# Nanobody mutations at the surface of a Hyphomicrobiales monooxygenase

The target was a monooxygenase from Hyphomicrobiales, represented by a sequence that may cover only one domain.

Target sequence: MTTLLQFDFAFDGPWGKDLEPACRELADDIAAQPGLIWKLWGENPVARRSSGVYLFETPEAAEAYIAKHTPRLAAFGVADPGLSRFTLNLPLSRATRAPL

The binder was a 122-residue nanobody (VHH).

Starting design: QVQLQESGGGLVQAGGSLRLSCAASGTTFETRISGWYRQAPGKERELVAGITPFGRTDYADSVKGRFTISRDNAKNTVYLQMNSLKPEDTAVYYCAVQRDVGRPPTEDNVYWGQGTQVTVSS

The two are predicted to dock like this:
Amino acid sequence: MTTLLQFDFAFDGPWGKDLEPACRELADDIAAQPGLIWKLWGENPVARRSSGVYLFETPEAAEAYIAKHTPRLAAFGVADPGLSRFTLNLPLSRATRAPL
Amino acid sequence: QVQLQESGGGLVQAGGSLRLSCAASGTTFETRISGWYRQAPGKERELVAGITPFGRTDYADSVKGRFTISRDNAKNTVYLQMNSLKPEDTAVYYCAVQRDVGRPPTEDNVYWGQGTQVTVSS
């Protein structure tokens, strides 16, 4: 079943174009993650929060990513990220033009 | 081929300063976690200072306030400024950079430099 995954955490920057060069290899690695359909990178500089919203083909692919990414976030100094898992409602998502 | 070229080690009197440099080829510090480790005779290798692609730095308690890690992305070089040196800072200092960005920079997931000797005499 298609799985929606979200990480959400405090983050002190950098933001936008200042973040992009530092994340180039990380983004390439994430793009190669087995079972990933896409990732949306979210940032809120005012609240000083960062978020990743992911679509995975299966809950197993999402769990493998969580096991990989959680210690990587800790190495970046993010030790306690918010983590949410959802089964995707495909008919409602398509009705609202989700890129599936 | 990844290569890390360390320089700036040597003999210095207690209270003195040294600046270590580590220039990389075949990889880049801009996108990878990197840092400095040290190993004194008869001791385990320990993390001294680390820097993330985002500019966050971290230090061993024994060097906080005395050592500063920095990075120059244009030169693809990481530095360790060591001030107020003590005899207990005597060690071989190793530069390290994350090998697989998919994993934390544990000792089995870094490229290592050859090491540079720092000797602090009293």

Residues are numbered sequentially along each chain, not by an antibody convention. The site comprised a helical stretch of the target from L19 to D29, another from K68 to F76, and the loop residues F11, G13, P14 and G77. It offered both nonpolar side chains and charged ones, including E25, D29, K68 and R72. At the start, T31 and R32 of the nanobody's CDR1 formed a hydrogen bond and a salt bridge, respectively, with target E25. CDR2 lay around target F76, and CDR3 reached D29, P71 and R72.

All structures and binding outcomes here were computed predictions, not experimental measurements. Each round tested a mutation against the template, the best design up to that point.

## Round 1: G102→H

G102→H in CDR3 was strongly disfavored by the calculation. The glycine had only grazed target D29, K68 and R72, and with histidine the complex could not be modelled reliably. An imidazole ring may have been hard to accommodate beside these charged residues, but no dependable contacts were available to test that idea.

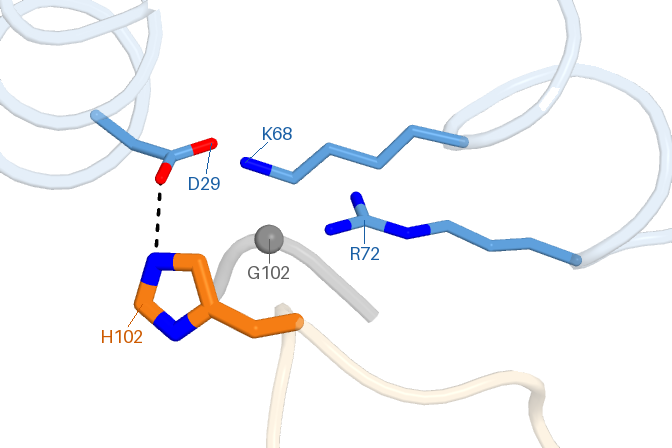
G102→H beside target D29, K68 and R72, with the old side chain in gray, the new one in orange and target residues in blue. Dashes in these pictures mark polar contacts in a single prediction; only those that persist from model to model count as bonds in the text.

## Round 2: F54→W

With F54→W in CDR2, predicted affinity decreased. The phenylalanine had occupied a nonpolar patch formed by target F11, P14, L19, A22, C23 and F76. Tryptophan kept most of these partners but lost A22, and the neighboring binder residue P53 lost its contact with F76. The larger ring probably fitted the patch less closely and displaced the loop.

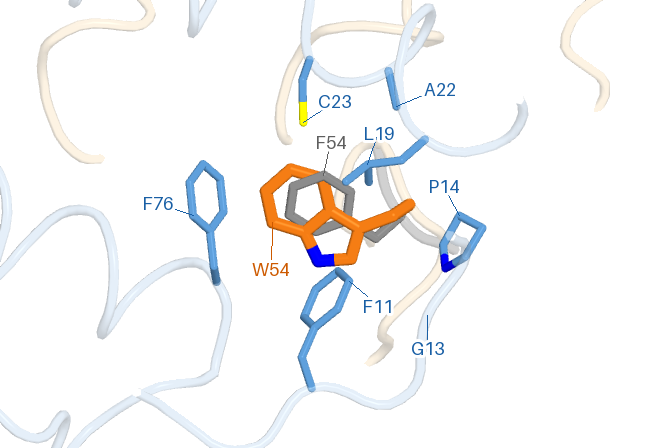
F54→W among target F11, G13, P14, L19, A22, C23 and F76.

## Round 3: I33→E

I33→E in CDR1 was predicted to impair binding severely. Isoleucine had rested against target A75 and F76, whereas the glutamate variant had no trustworthy placement. Neither target side chain can compensate for a charge, so the cost of removing water from a carboxylate was a likely cause.

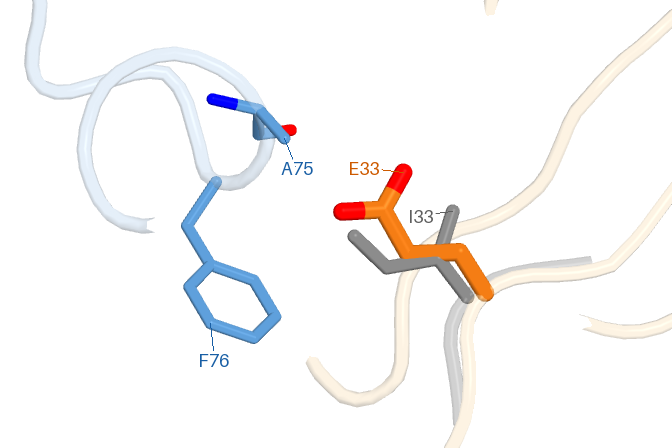
I33→E next to target A75 and F76.

## Round 4: G102→W

The modelled interaction got weaker with G102→W. Unlike glycine, tryptophan made substantial contact with target D29 and K68. Meanwhile, binder V101 lost its contact with D29 and its backbone hydrogen bond to R72, and binder D100 was no longer near the like-charged D29. The added contact surface apparently did not pay for accommodating the ring in CDR3. The template remained the starting design.

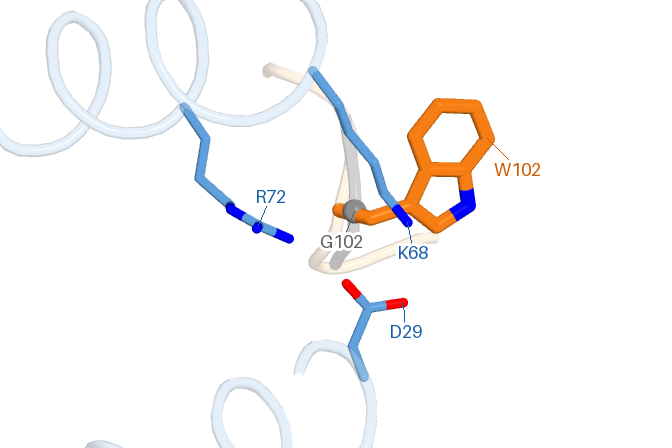
G102→W with target D29, K68 and R72.

## Round 5: T52→K

T52→K in CDR2 was computed to be highly unfavorable. Threonine had lain against target F76, and the lysine variant yielded no credible binding geometry. A short, branched side chain plausibly suited the space beside this aromatic ring better than a long one ending in a positive charge.

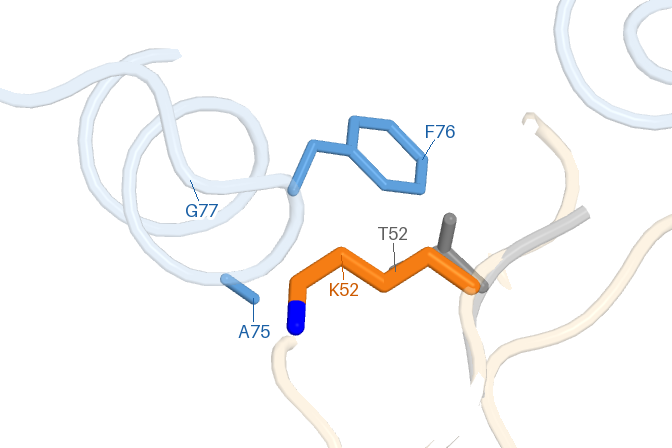
T52→K near target A75, F76 and G77.

## Round 6: P104→A

Predicted affinity decreased sharply with P104→A in CDR3. Alanine touched target P71 just as proline had, and binder P105 even gained a contact with A75, so the contacts did not explain the result. Proline restricts backbone rotation, and its removal may have left the loop less well organized for binding.

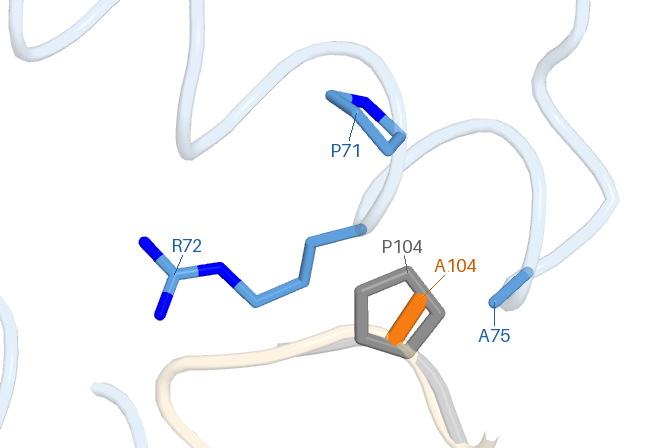
P104→A facing target P71, R72 and A75.

## Round 7: G102→S

G102→S was favored by the calculation and gave a new template. Like glycine, serine made only marginal contact with target D29, K68 and R72. Binder D100 was no longer close to D29, which may have eased repulsion between the acids, while V101 lost its D29 contact and its backbone hydrogen bond to R72.

The same changes had accompanied tryptophan, so they could not account for the gain by themselves. Serine may have allowed a useful loop adjustment without adding much bulk.

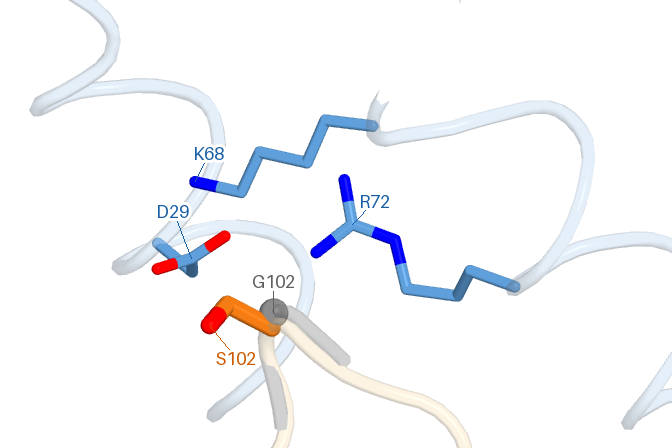
G102→S alongside target D29, K68 and R72.

## Round 8: P104→M

On the template carrying S102, P104→M made the modelled interaction much weaker. Proline had met target P71, but with methionine the nanobody's position was uncertain. Together with the alanine result, this suggested that nonpolar character was not enough and that the shape or rigidity of the proline ring mattered.

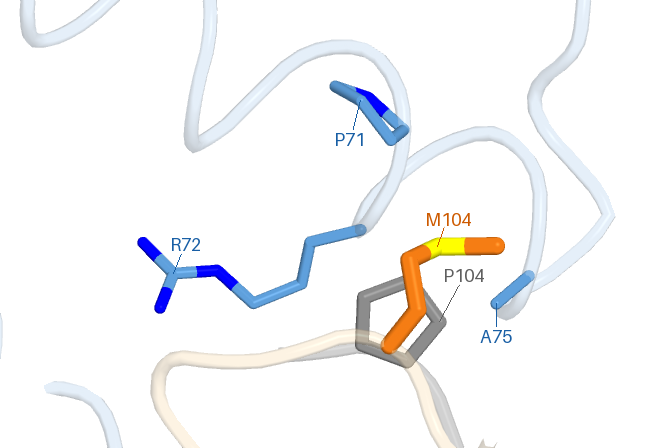
P104→M near target P71, R72 and A75.

## Round 9: F54→L

The calculation heavily disfavored F54→L. Phenylalanine's extensive contacts, from target F11 and P14 across to F76, gave way to a complex that could not be placed with confidence. Leucine is hydrophobic but smaller and not planar, and it probably could not cover the patch as an aromatic ring did.

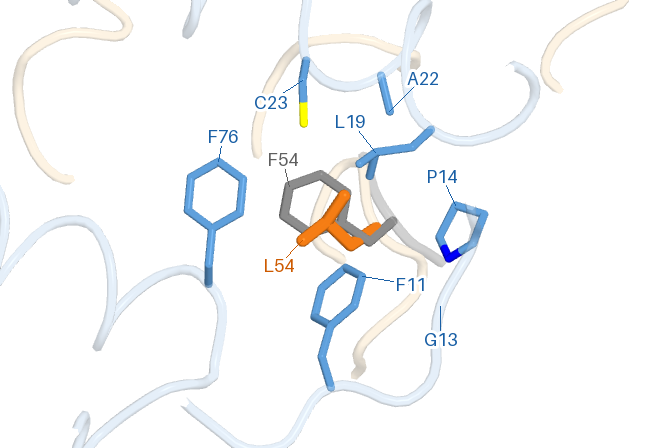
F54→L among target F11, G13, P14, L19, A22, C23 and F76.

## Round 10: P53→D

P53→D in CDR2 was predicted to impair binding greatly. Proline had contacted target A22 and F76, and no reliable complex emerged with aspartate. As with I33→E, the mutation introduced a negative charge where the partners were nonpolar, which was the likely difficulty.

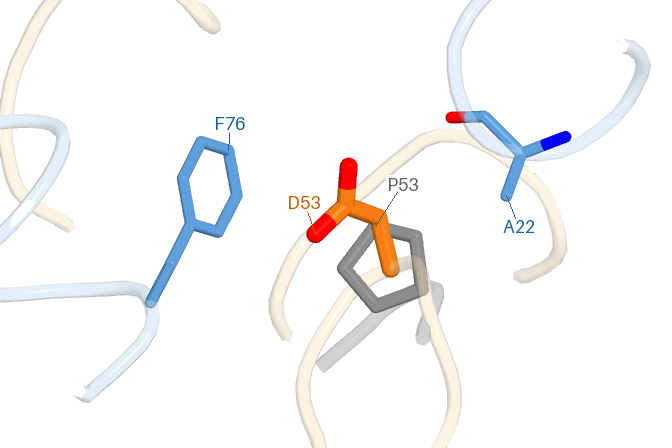
P53→D laid onto the earlier design's pose, with target A22 and F76.

## Round 11: F54→M

F54→M caused a large decrease in predicted affinity. Methionine is flexible and can adapt to many hydrophobic sites, yet it gave no convincing arrangement on the patch that phenylalanine had filled. Both nonaromatic replacements had fared worse than tryptophan, pointing to a preference for a flat ring of about phenylalanine's size.

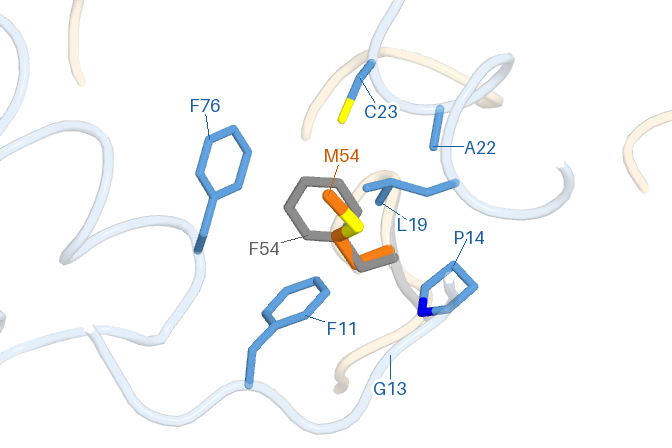
F54→M laid onto the earlier design's pose, with target F11, G13, P14, L19, A22, C23 and F76.

## Round 12: S102→N

The calculation found S102→N very unfavorable. Serine's light contact with target D29, K68 and R72 was replaced by an unresolved binding mode, although an amide could in principle hydrogen-bond to these residues. Polarity alone was evidently insufficient. Nor did size order the results, since the much larger tryptophan had been less damaging in its own round.

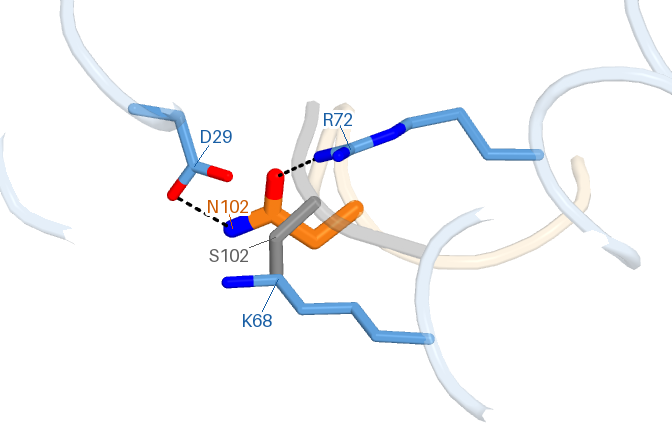
S102→N beside target D29, K68 and R72.

## Round 13: S102→P

With S102→P, the modelled interaction got far weaker. Serine had sat at the edge of target D29, K68 and R72, while the proline variant could not be positioned dependably. Proline removes the backbone NH and limits the available angles, which may have excluded a CDR3 conformation open to glycine and serine.

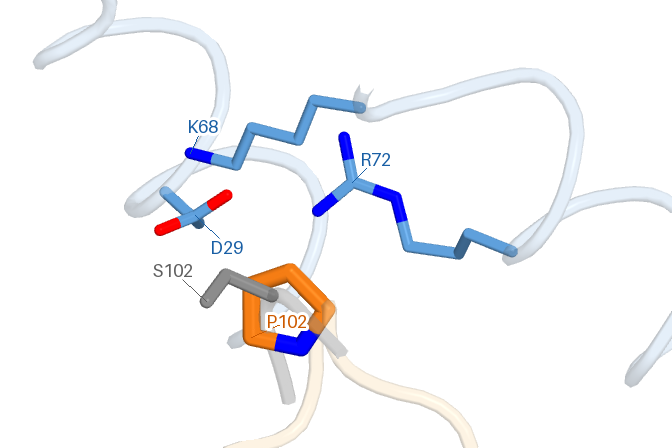
S102→P laid onto the earlier design's pose, with target D29, K68 and R72.

## Round 14: P53→M

Predicted affinity increased with P53→M, and the mutation joined S102 in the template. Methionine contacted target A22 and F76, as proline had, and the backbone hydrogen bond from binder V101 to target R72 returned. The longer nonpolar side chain may have fitted this surface more fully, consistent with the poor result for aspartate. The restored bond lay in another loop and suggested a subtle shift in how the nanobody sat.

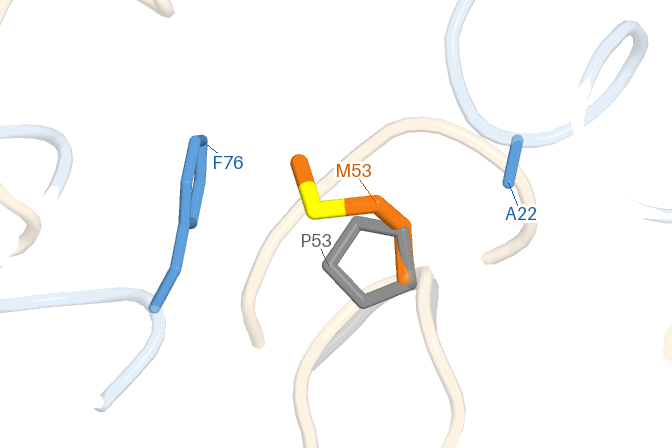
P53→M against target A22 and F76.

## Round 15: P104→K

On the template carrying M53 and S102, P104→K was strongly disfavored by the calculation. Lysine retained proline's contact with target P71, and the contacts again offered no explanation. A positive charge near target R72 may have contributed, but uncharged replacements had also fared badly, making loss of the proline ring the simpler inference.

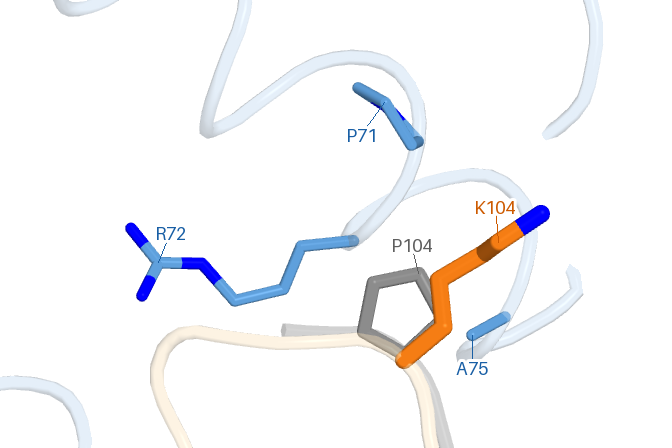
P104→K facing target P71, R72 and A75.

## Round 16: E30→M

E30→M in CDR1 was predicted to impair binding. Glutamate had only skirted target P21 and A22. Methionine settled against P21, but binder F54 lost its contact with A22, as had also happened with F54→W. A new contact at the rim may therefore have come at the expense of the fit in the main nonpolar patch.

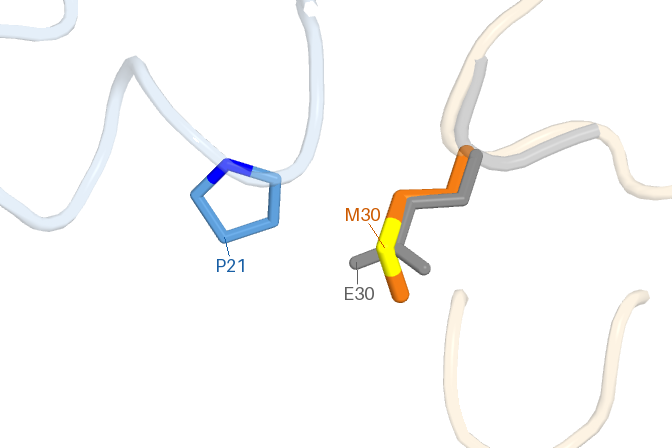
E30→M next to target P21.

## Round 17: V101→L

V101→L in CDR3 left predicted affinity essentially unchanged, and the template kept valine. Both residues lay against target E25 and formed the backbone hydrogen bond to R72. That bond does not involve the binder's side chain, and leucine's extra carbon found no new partner, which probably explained the tolerance.

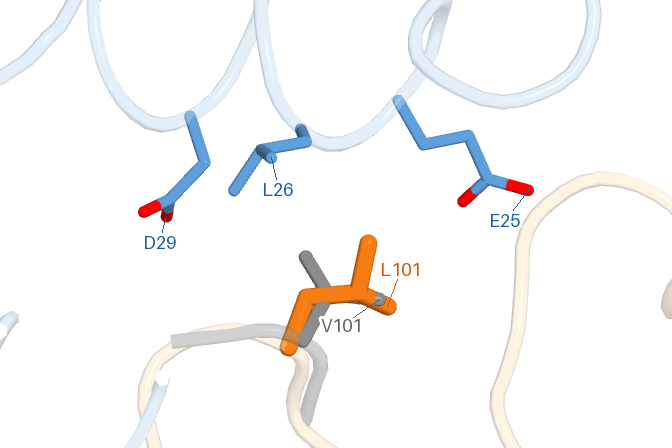
V101→L near target E25, L26 and D29.

## The design carrying P53→M/G102→S

The best design overall carried P53→M/G102→S, each of which had been favored in its own round. It was predicted to bind far better than the starting design, and its interface was modelled with confidence.

Final design: QVQLQESGGGLVQAGGSLRLSCAASGTTFETRISGWYRQAPGKERELVAGITMFGRTDYADSVKGRFTISRDNAKNTVYLQMNSLKPEDTAVYYCAVQRDVSRPPTEDNVYWGQGTQVTVSS

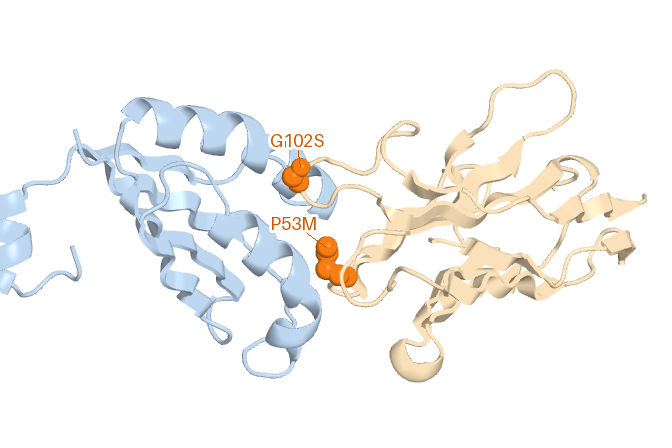
The whole final complex, with the target in pale blue, the binder in pale orange and side chains that differ from the start as orange spheres.

## What the predictions favored at this site

The predictions favored a closely fitting nonpolar core around target F76. Binder position 54 needed phenylalanine to cover F11, P14, L19, A22, C23 and F76; tryptophan was poorer, and leucine and methionine much poorer. Methionine was preferred at position 53, with I33 and T52 completing the contacts around F76. Charge was best avoided here, as each charged replacement at positions 33, 52 and 53 was strongly disfavored.

Around this core, binder T31 and R32 kept their hydrogen bond and salt bridge to target E25, and R56 touched G77, although these positions were not varied. Glutamate was preferred to methionine at position 30.

In CDR3, the calculations favored proline at position 104, against target P71, and serine at position 102, where histidine, tryptophan, asparagine and proline were all unfavorable. Position 101 accepted valine or leucine, with its backbone bonded to target R72. Additional contact at the rim did not by itself improve predicted binding, and the favored design combined an intact aromatic fit with a CDR3 that was only minimally altered.